# Fitting a helical minibinder to a thioredoxin domain

A site that mixes greasy side chains with polar groups poses a chemical problem: a binder must cover the nonpolar surface while replacing the hydrogen bonds that the polar groups make with water. Such a site, built of loops and short stretches of helix, lies on our target, a thioredoxin domain-containing protein from Planctomycetota. All structures and binding effects here are computed, not measured.

Target sequence: MADFKFLDAESLDTHLTTTAGLQLVHFGSSLVTSCNFMRRSLSIISPEFQGDLQMIEIELQLTQVEVVQRFQVRSLPTILIFKGDQIVERLERILLPAELRQFLQDTVSFHTEPGIVPKPKDQESSS

Starting minibinder: MISKEEAFIRLFFGIIQKIEEARKLGDEEKFQEAIDELEELLKDLSESIYSSDNPEKFKKIKDELYEALEAARKEFEELKKKNEQ

In silico complex, binder last:
Amino acid sequence: MADFKFLDAESLDTHLTTTAGLQLVHFGSSLVTSCNFMRRSLSIISPEFQGDLQMIEIELQLTQVEVVQRFQVRSLPTILIFKGDQIVERLERILLPAELRQFLQDTVSFHTEPGIVPKPKDQESSS
Amino acid sequence: MISKEEAFIRLFFGIIQKIEEARKLGDEEKFQEAIDELEELLKDLSESIYSSDNPEKFKKIKDELYEALEAARKEFEELKKKNEQ
């Protein structure tokens, strides 16, 4: 239930540039039934992805046209997954929890940098 | 299978993109077309409110879209004045 971080849309760019890891952003509206369904599906699976990606809910006001343009939101619900400031996945339809789980597992596996290598030497004097 | 409110919002976002393109190009004809489309969308929303057993979602969507229409009309008047110079 409390697995989403809520952000104002204007804060998203700053959040993405100051936060490490994969960021799942759900652009939705409480006025749209499918957005409520999508949020529930994300809530069901989100504990399985702690540490792998962060989930962010944005309640989009339809008058926020700059946000719509900036992120190319063409329908609701829209999910964007960011790695840093780059969009690496876009999902513009509802998925059931099992389908969404598989999609996110694949995304985490594919876009997580494998083999983050600790410094092999000089770790005490390295910066 | 999308709901009516999803369909209206999708159309609205398409219109907003058209307005942005018209603004960048200074294209009055394209801007007028987008305004006409937004007016038509609002009429369709009003009909859905009238015919719906649960009109509250459509009324809220309509209020936001009307606010967007008023902003677009103001911007269009400014564009027309610039182009007349």

The 85-residue binder meets the target with helices 1 and 3. Mutations are always in the binder, and each mutant is compared with the parent, the best design so far.

## Helix 1 and the target surface from Val65 to Leu76

Problem. Binder Phe13 rests against target Leu62, Val68 and the stretch from Val73 to Leu76, while binder Glu20 meets target Gln69. Do F13L and E20G damage the interface?

Solution. No, predicted binding improves, and this mutant becomes the parent. Leu13 keeps target Val68, Arg74 and Ser75, and Gly20 hardly reaches Gln69. Binder Ile16 gains target Val68, and binder Gln17 gains hydrogen bonds to the backbone of target Val68 and Val73. Smaller side chains may let the helix settle closer.

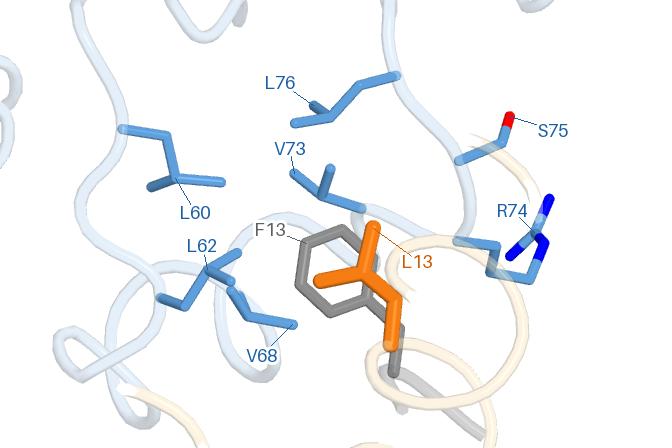
F13L near target Val68, Arg74 and Ser75, with the old side chain gray, the new one orange and target residues blue. Dashes in these pictures mark polar contacts in a single prediction; the text goes by what most predictions agree on, which may be fewer bonds.

Problem. Binder Leu13 touches target Val68, Arg74 and Ser75, and binder Lys60 touches target Leu31. Do L13T and K60R weaken or strengthen the grip?

Solution. They greatly weaken the predicted grip. No reliable bound arrangement emerges. Threonine may be too short and polar to replace leucine, though K60R could contribute.

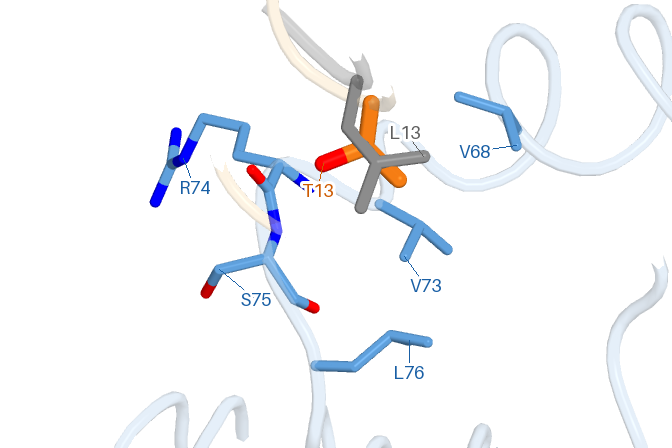
L13T beside target Val68 and Val73 to Leu76.

Problem. Binder Glu6 touches target Val32 and hydrogen-bonds to Ser34. Binder Gln17 touches target Arg74 and bonds to the Val68 and Val73 backbone. With E6R and Q17N, is the complex more or less stable?

Solution. It is predicted to be more stable, and both mutations carry forward. Arg6 keeps target Val32, reaches Ile94 and bonds to the Leu76 backbone. Asn17 keeps the Val73 bond and adds one to target Gln72. Both side chains can donate hydrogen bonds, which plausibly suits exposed backbone carbonyls, but their shares cannot be separated.

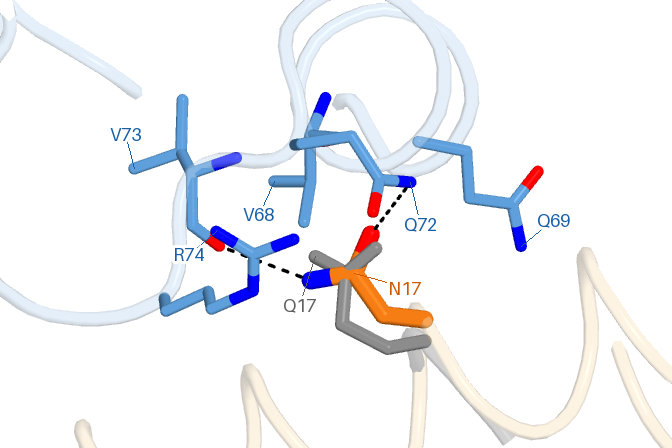
Q17N beside target Gln72, Val73 and Arg74.

Problem. Binder Glu5 grazes target Leu31 and Thr33. Binder Ile16 lies against target Val65, Val68 and Gln69, with a backbone hydrogen bond to Gln69. Does the E5I, I16M mutant outperform the parent?

Solution. No, it is predicted to underperform. Ile5 only brushes target Leu31, and Met16 keeps the valines but loses Gln69. Nonpolar contacts appear elsewhere, while binder Arg6, Asn17 and Arg23 lose contacts with target Ile94, Gln72 and Gln69, respectively. Flexible methionine may seat the helix less well than branched isoleucine.

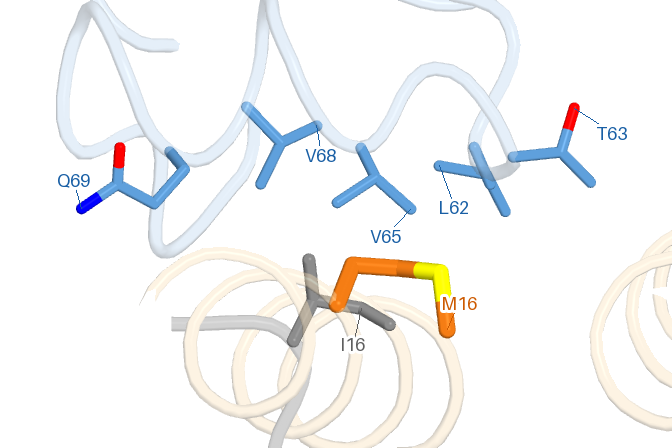
I16M beside target Val65, Val68 and Gln69.

Problem. Binder Asn17 hydrogen-bonds to target Gln72 and the Val73 backbone, while binder Ile19 skims target Gln69. True or false: with N17T and I19Q, the binder no longer binds as well as the parent.

Solution. True, predicted binding is far poorer. Thr17 loses those bonds and merely grazes target Arg74, and Gln19 stays peripheral. Binder Ile61 and Leu65 also release target Leu31 and Leu62. Threonine probably lacks the reach of the asparagine amide.

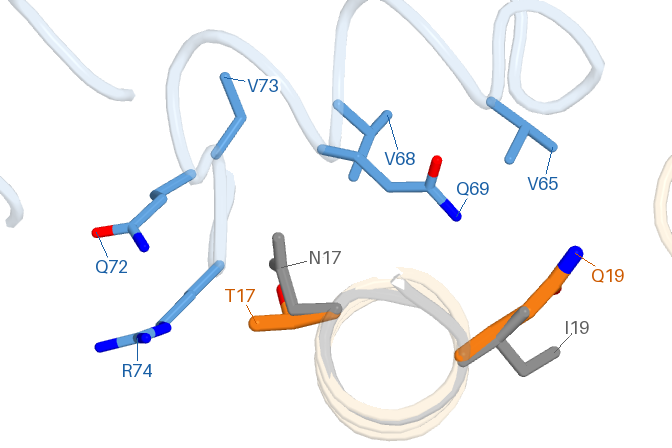
N17T and I19Q near target Val65, Gln69, Gln72 and Val73.

## Both helices and the surrounding target loops

Problem. Binder Arg10 touches target Ser75, binder Phe12 touches target Leu62, and binder Ala71 has no steady partner. What do R10N, F12H and A71I do to affinity?

Solution. They raise predicted affinity, giving a new parent. Asn10 and His12 keep the old contacts and add hydrogen bonds to the backbone of target Leu76 and Leu62, respectively. Ile71 just brushes target Thr63 and Val65. The new bonds may outweigh the lost contact of binder Arg6 with target Ile94 and the lost bond of binder Asn17 to target Gln72.

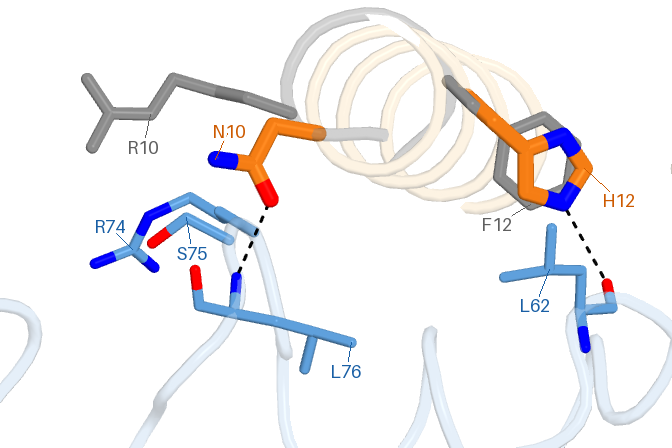
R10N and F12H beside target Leu62, Ser75 and Leu76.

Problem. Binder Lys57 lies against target Leu31, and binder Glu75 skims target Val65. Do K57E and E75F damage the interface?

Solution. Yes, binding likely suffers. Phe75 meets target Val65 and Glu66, binder Arg23 forms a salt bridge with Glu66, and binder Ile71 settles against target Thr63. However, Glu57 hardly reaches target Leu31, and binder Ile61 loses it. Uncovering that leucine may cost more than the additions repay.

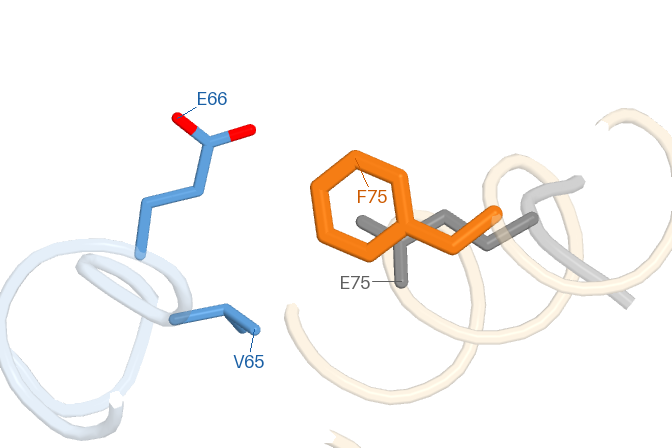
E75F beside target Val65 and Glu66.

Problem. Binder Arg6 touches target Val32 and bonds to the Leu76 backbone. Binder Glu64 touches target Leu62 and bonds to its backbone. Do R6E and E64Q weaken or strengthen the grip?

Solution. Neither: the predicted grip is essentially unchanged, and the parent stays. Glu6 keeps target Val32 and bonds to Ser34 instead. Gln64 preserves the Leu62 bond and also touches target Thr63. Hydrogen bonding seems to matter more than charge here.

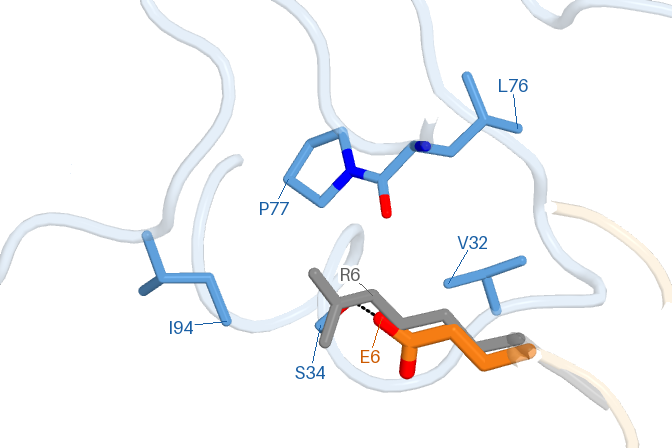
R6E near target Val32, Ser34 and Leu76.

Problem. Binder Arg23 hydrogen-bonds to target Gln69, and binder Glu67 rests against target Thr63. With R23S and E67D, is the complex more or less stable?

Solution. It is about equally stable in the prediction, so the parent is kept. Ser23 has no lasting contact, and Asp67 only grazes target Thr63. The original contacts apparently contribute little, perhaps because water readily replaces them.

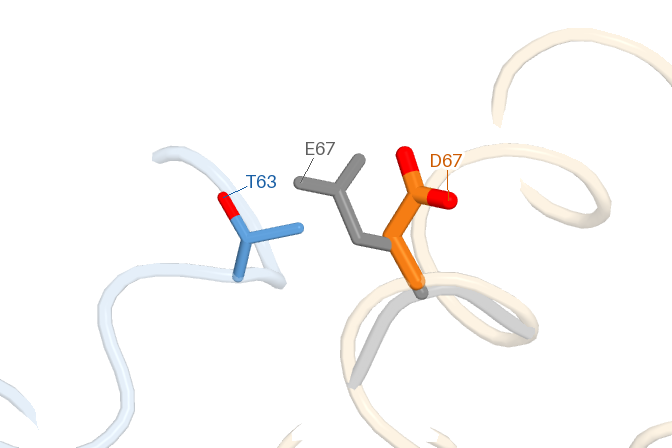
E67D beside target Thr63.

## The target backbone at Leu62, Val73 and Leu76

Problem. Binder Asn10, Arg23 and Glu64 hydrogen-bond to the target's Leu76 backbone, Gln69 and Leu62 backbone, respectively. Does the N10Q, R23M, E64R mutant outperform the parent?

Solution. No, its predicted binding is much worse. Gln10 still touches target Ser75 and Arg64 still touches Leu62, but all these bonds vanish, and Met23 finds no steady partner. Since Arg23 seemed dispensable, the backbone bonds are the likelier loss.

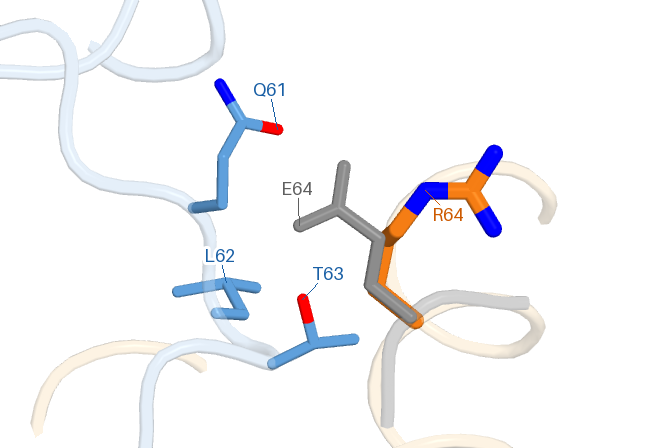
E64R beside target Gln61, Leu62 and Thr63.

Problem. Binder Glu5 skims target Leu31, while binder Glu64 bonds to the target Leu62 backbone. True or false: with E5D and E64K, the binder no longer binds as well as the parent.

Solution. True, it is predicted to bind less well. Asp5 remains marginal, and Lys64 touches target Leu62 without the bond. Binder Ile9 gains target Val32, and binder Lys57 bonds to target Thr33. Position 64 probably needs a hydrogen-bond acceptor, which glutamate and glutamine offer and lysine and arginine do not.

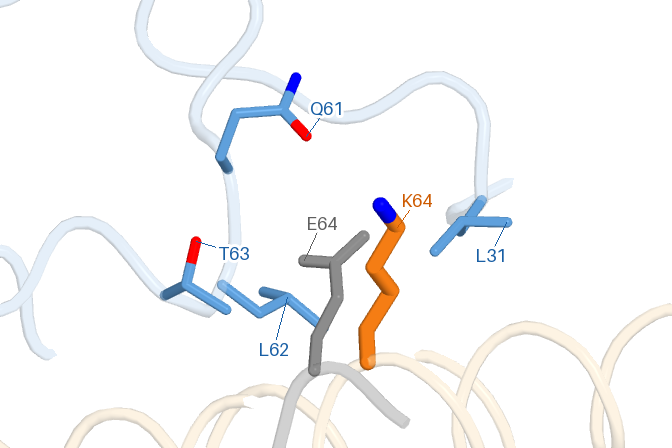
E64K near target Leu31, Leu62 and Thr63.

Problem. Binder Asn10 and Glu64 bond to the backbone of target Leu76 and Leu62, and binder Lys57 touches target Leu31. What do N10A, K57F and E64Y do to affinity?

Solution. They sharply lower predicted affinity, and the binder cannot be placed with confidence. Alanine cannot make the asparagine bond, and the rings may crowd the target, but the cause is unresolved.

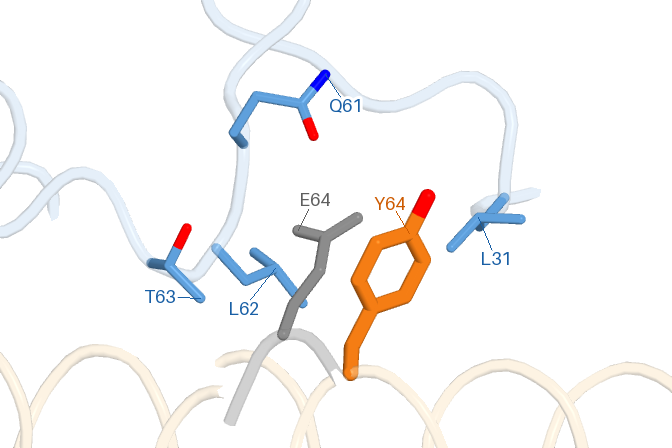
E64Y near target Leu31, Leu62 and Thr63.

Problem. Binder Asn10 touches target Ser75 and bonds to the Leu76 backbone, binder Ile19 skims target Gln69, and binder Lys60 touches target Leu31. Do N10W, I19Q and K60Y damage the interface?

Solution. Yes, binding likely suffers badly. No trustworthy complex is modelled. Tryptophan may be ill-shaped to replace the small amide, although the other mutations could also be responsible.

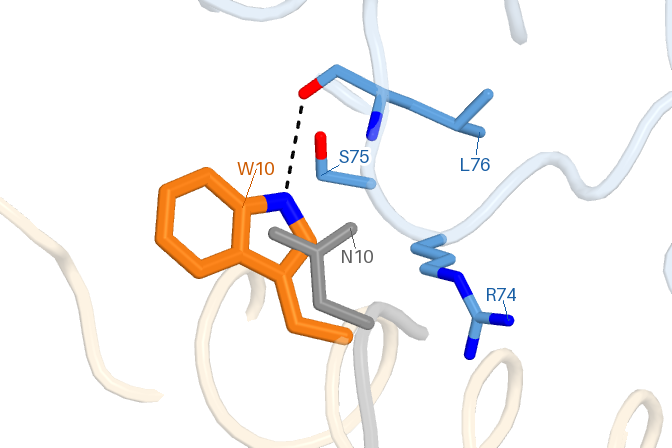
N10W beside target Arg74, Ser75 and Leu76.

Problem. Binder Arg6 and Asn17 bond to the backbone of target Leu76 and Val73. Binder Leu13 now nestles against target Val68 and Val73 to Leu76. Do R6L, L13W and N17T weaken or strengthen the grip?

Solution. The predicted grip is much weaker, with no dependable pose. Tryptophan may overfill the space leucine occupies, Leu6 has no side-chain hydrogen-bonding group, and Thr17 has already accompanied a large loss.

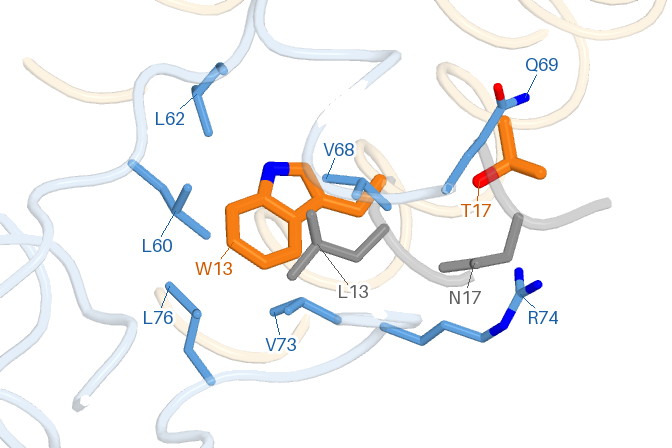
L13W and N17T near target Leu62, Val68, Val73 and Leu76.

Problem. Binder Lys60 touches target Leu31, and binder Glu64 bonds to the target Leu62 backbone. With K60H and E64V, is the complex more or less stable?

Solution. It is predicted to be far less stable. His60 keeps target Leu31, which binder Ile9 also reaches, and Val64 touches target Leu62 without a hydrogen bond. Valine may cover a polar backbone group while leaving it unpaired.

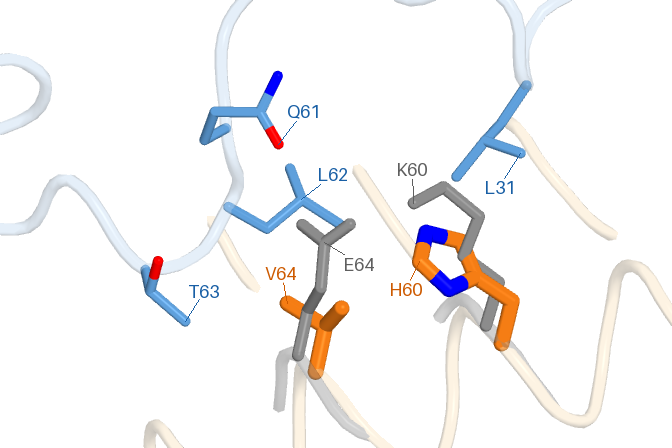
E64V and K60H beside target Leu31 and Leu62.

Problem. Binder Asn17 touches target Gln72 and bonds to the Val73 backbone, while binder Glu64 bonds to the target Leu62 backbone. Does the N17H, E64A mutant outperform the parent?

Solution. No, it falls far short in the prediction. His17 keeps its bond and adds target Val68 and Arg74, though binder Leu13 loses target Val73. Ala64 touches target Leu62 but makes no bond. That recurring loss is the likelier cause, although the larger histidine may disturb Leu13.

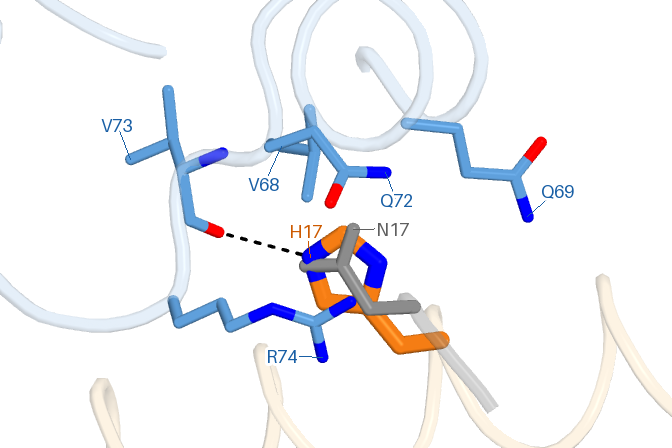
N17H beside target Val68, Gln72, Val73 and Arg74.

## What this target wants

The best design carries E6R, R10N, F12H, L13 in place of Phe13 (F13L), Q17N, E20G and A71I. Its modelled interface is confident, and it is predicted to bind far better than the start.

Final sequence: MISKERAFINLHLGIINKIGEARKLGDEEKFQEAIDELEELLKDLSESIYSSDNPEKFKKIKDELYEALEIARKEFEELKKKNEQ

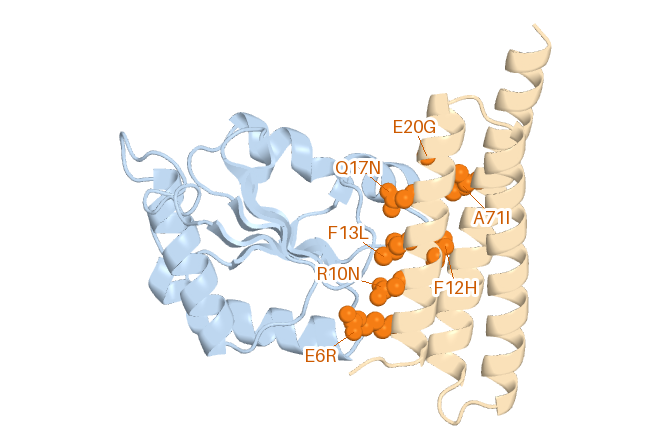
The whole final complex, with the target pale blue, the binder pale orange and side chains that differ from the start as orange spheres.

Because mutations come in groups, preferences at single positions remain inferences. The predictions favor an aliphatic center: binder Ile9, Leu13 and Ile16 against target Leu62, Val65, Val68 and Leu76. On helix 3, they favor keeping binder Lys57, Lys60 and Ile61 over target Leu31, and binder Leu65 against target Leu62.

Around that center, they favor side chains that pair with the target's backbone: Asn10 with target Leu76, Asn17 with target Val73, and His12 and Glu64 with target Leu62. Glutamine appears acceptable at binder position 64, and position 6 seems to take arginine or glutamate. Binder positions 23 and 67 appear tolerant of shorter side chains.

The predictions disfavor mutants with threonine or tryptophan at binder position 13, methionine at 16, threonine at 17, or replacements for Asn10 or Lys60. Most consistently, every mutant that gives up the hydrogen bond from binder position 64 is predicted to bind worse.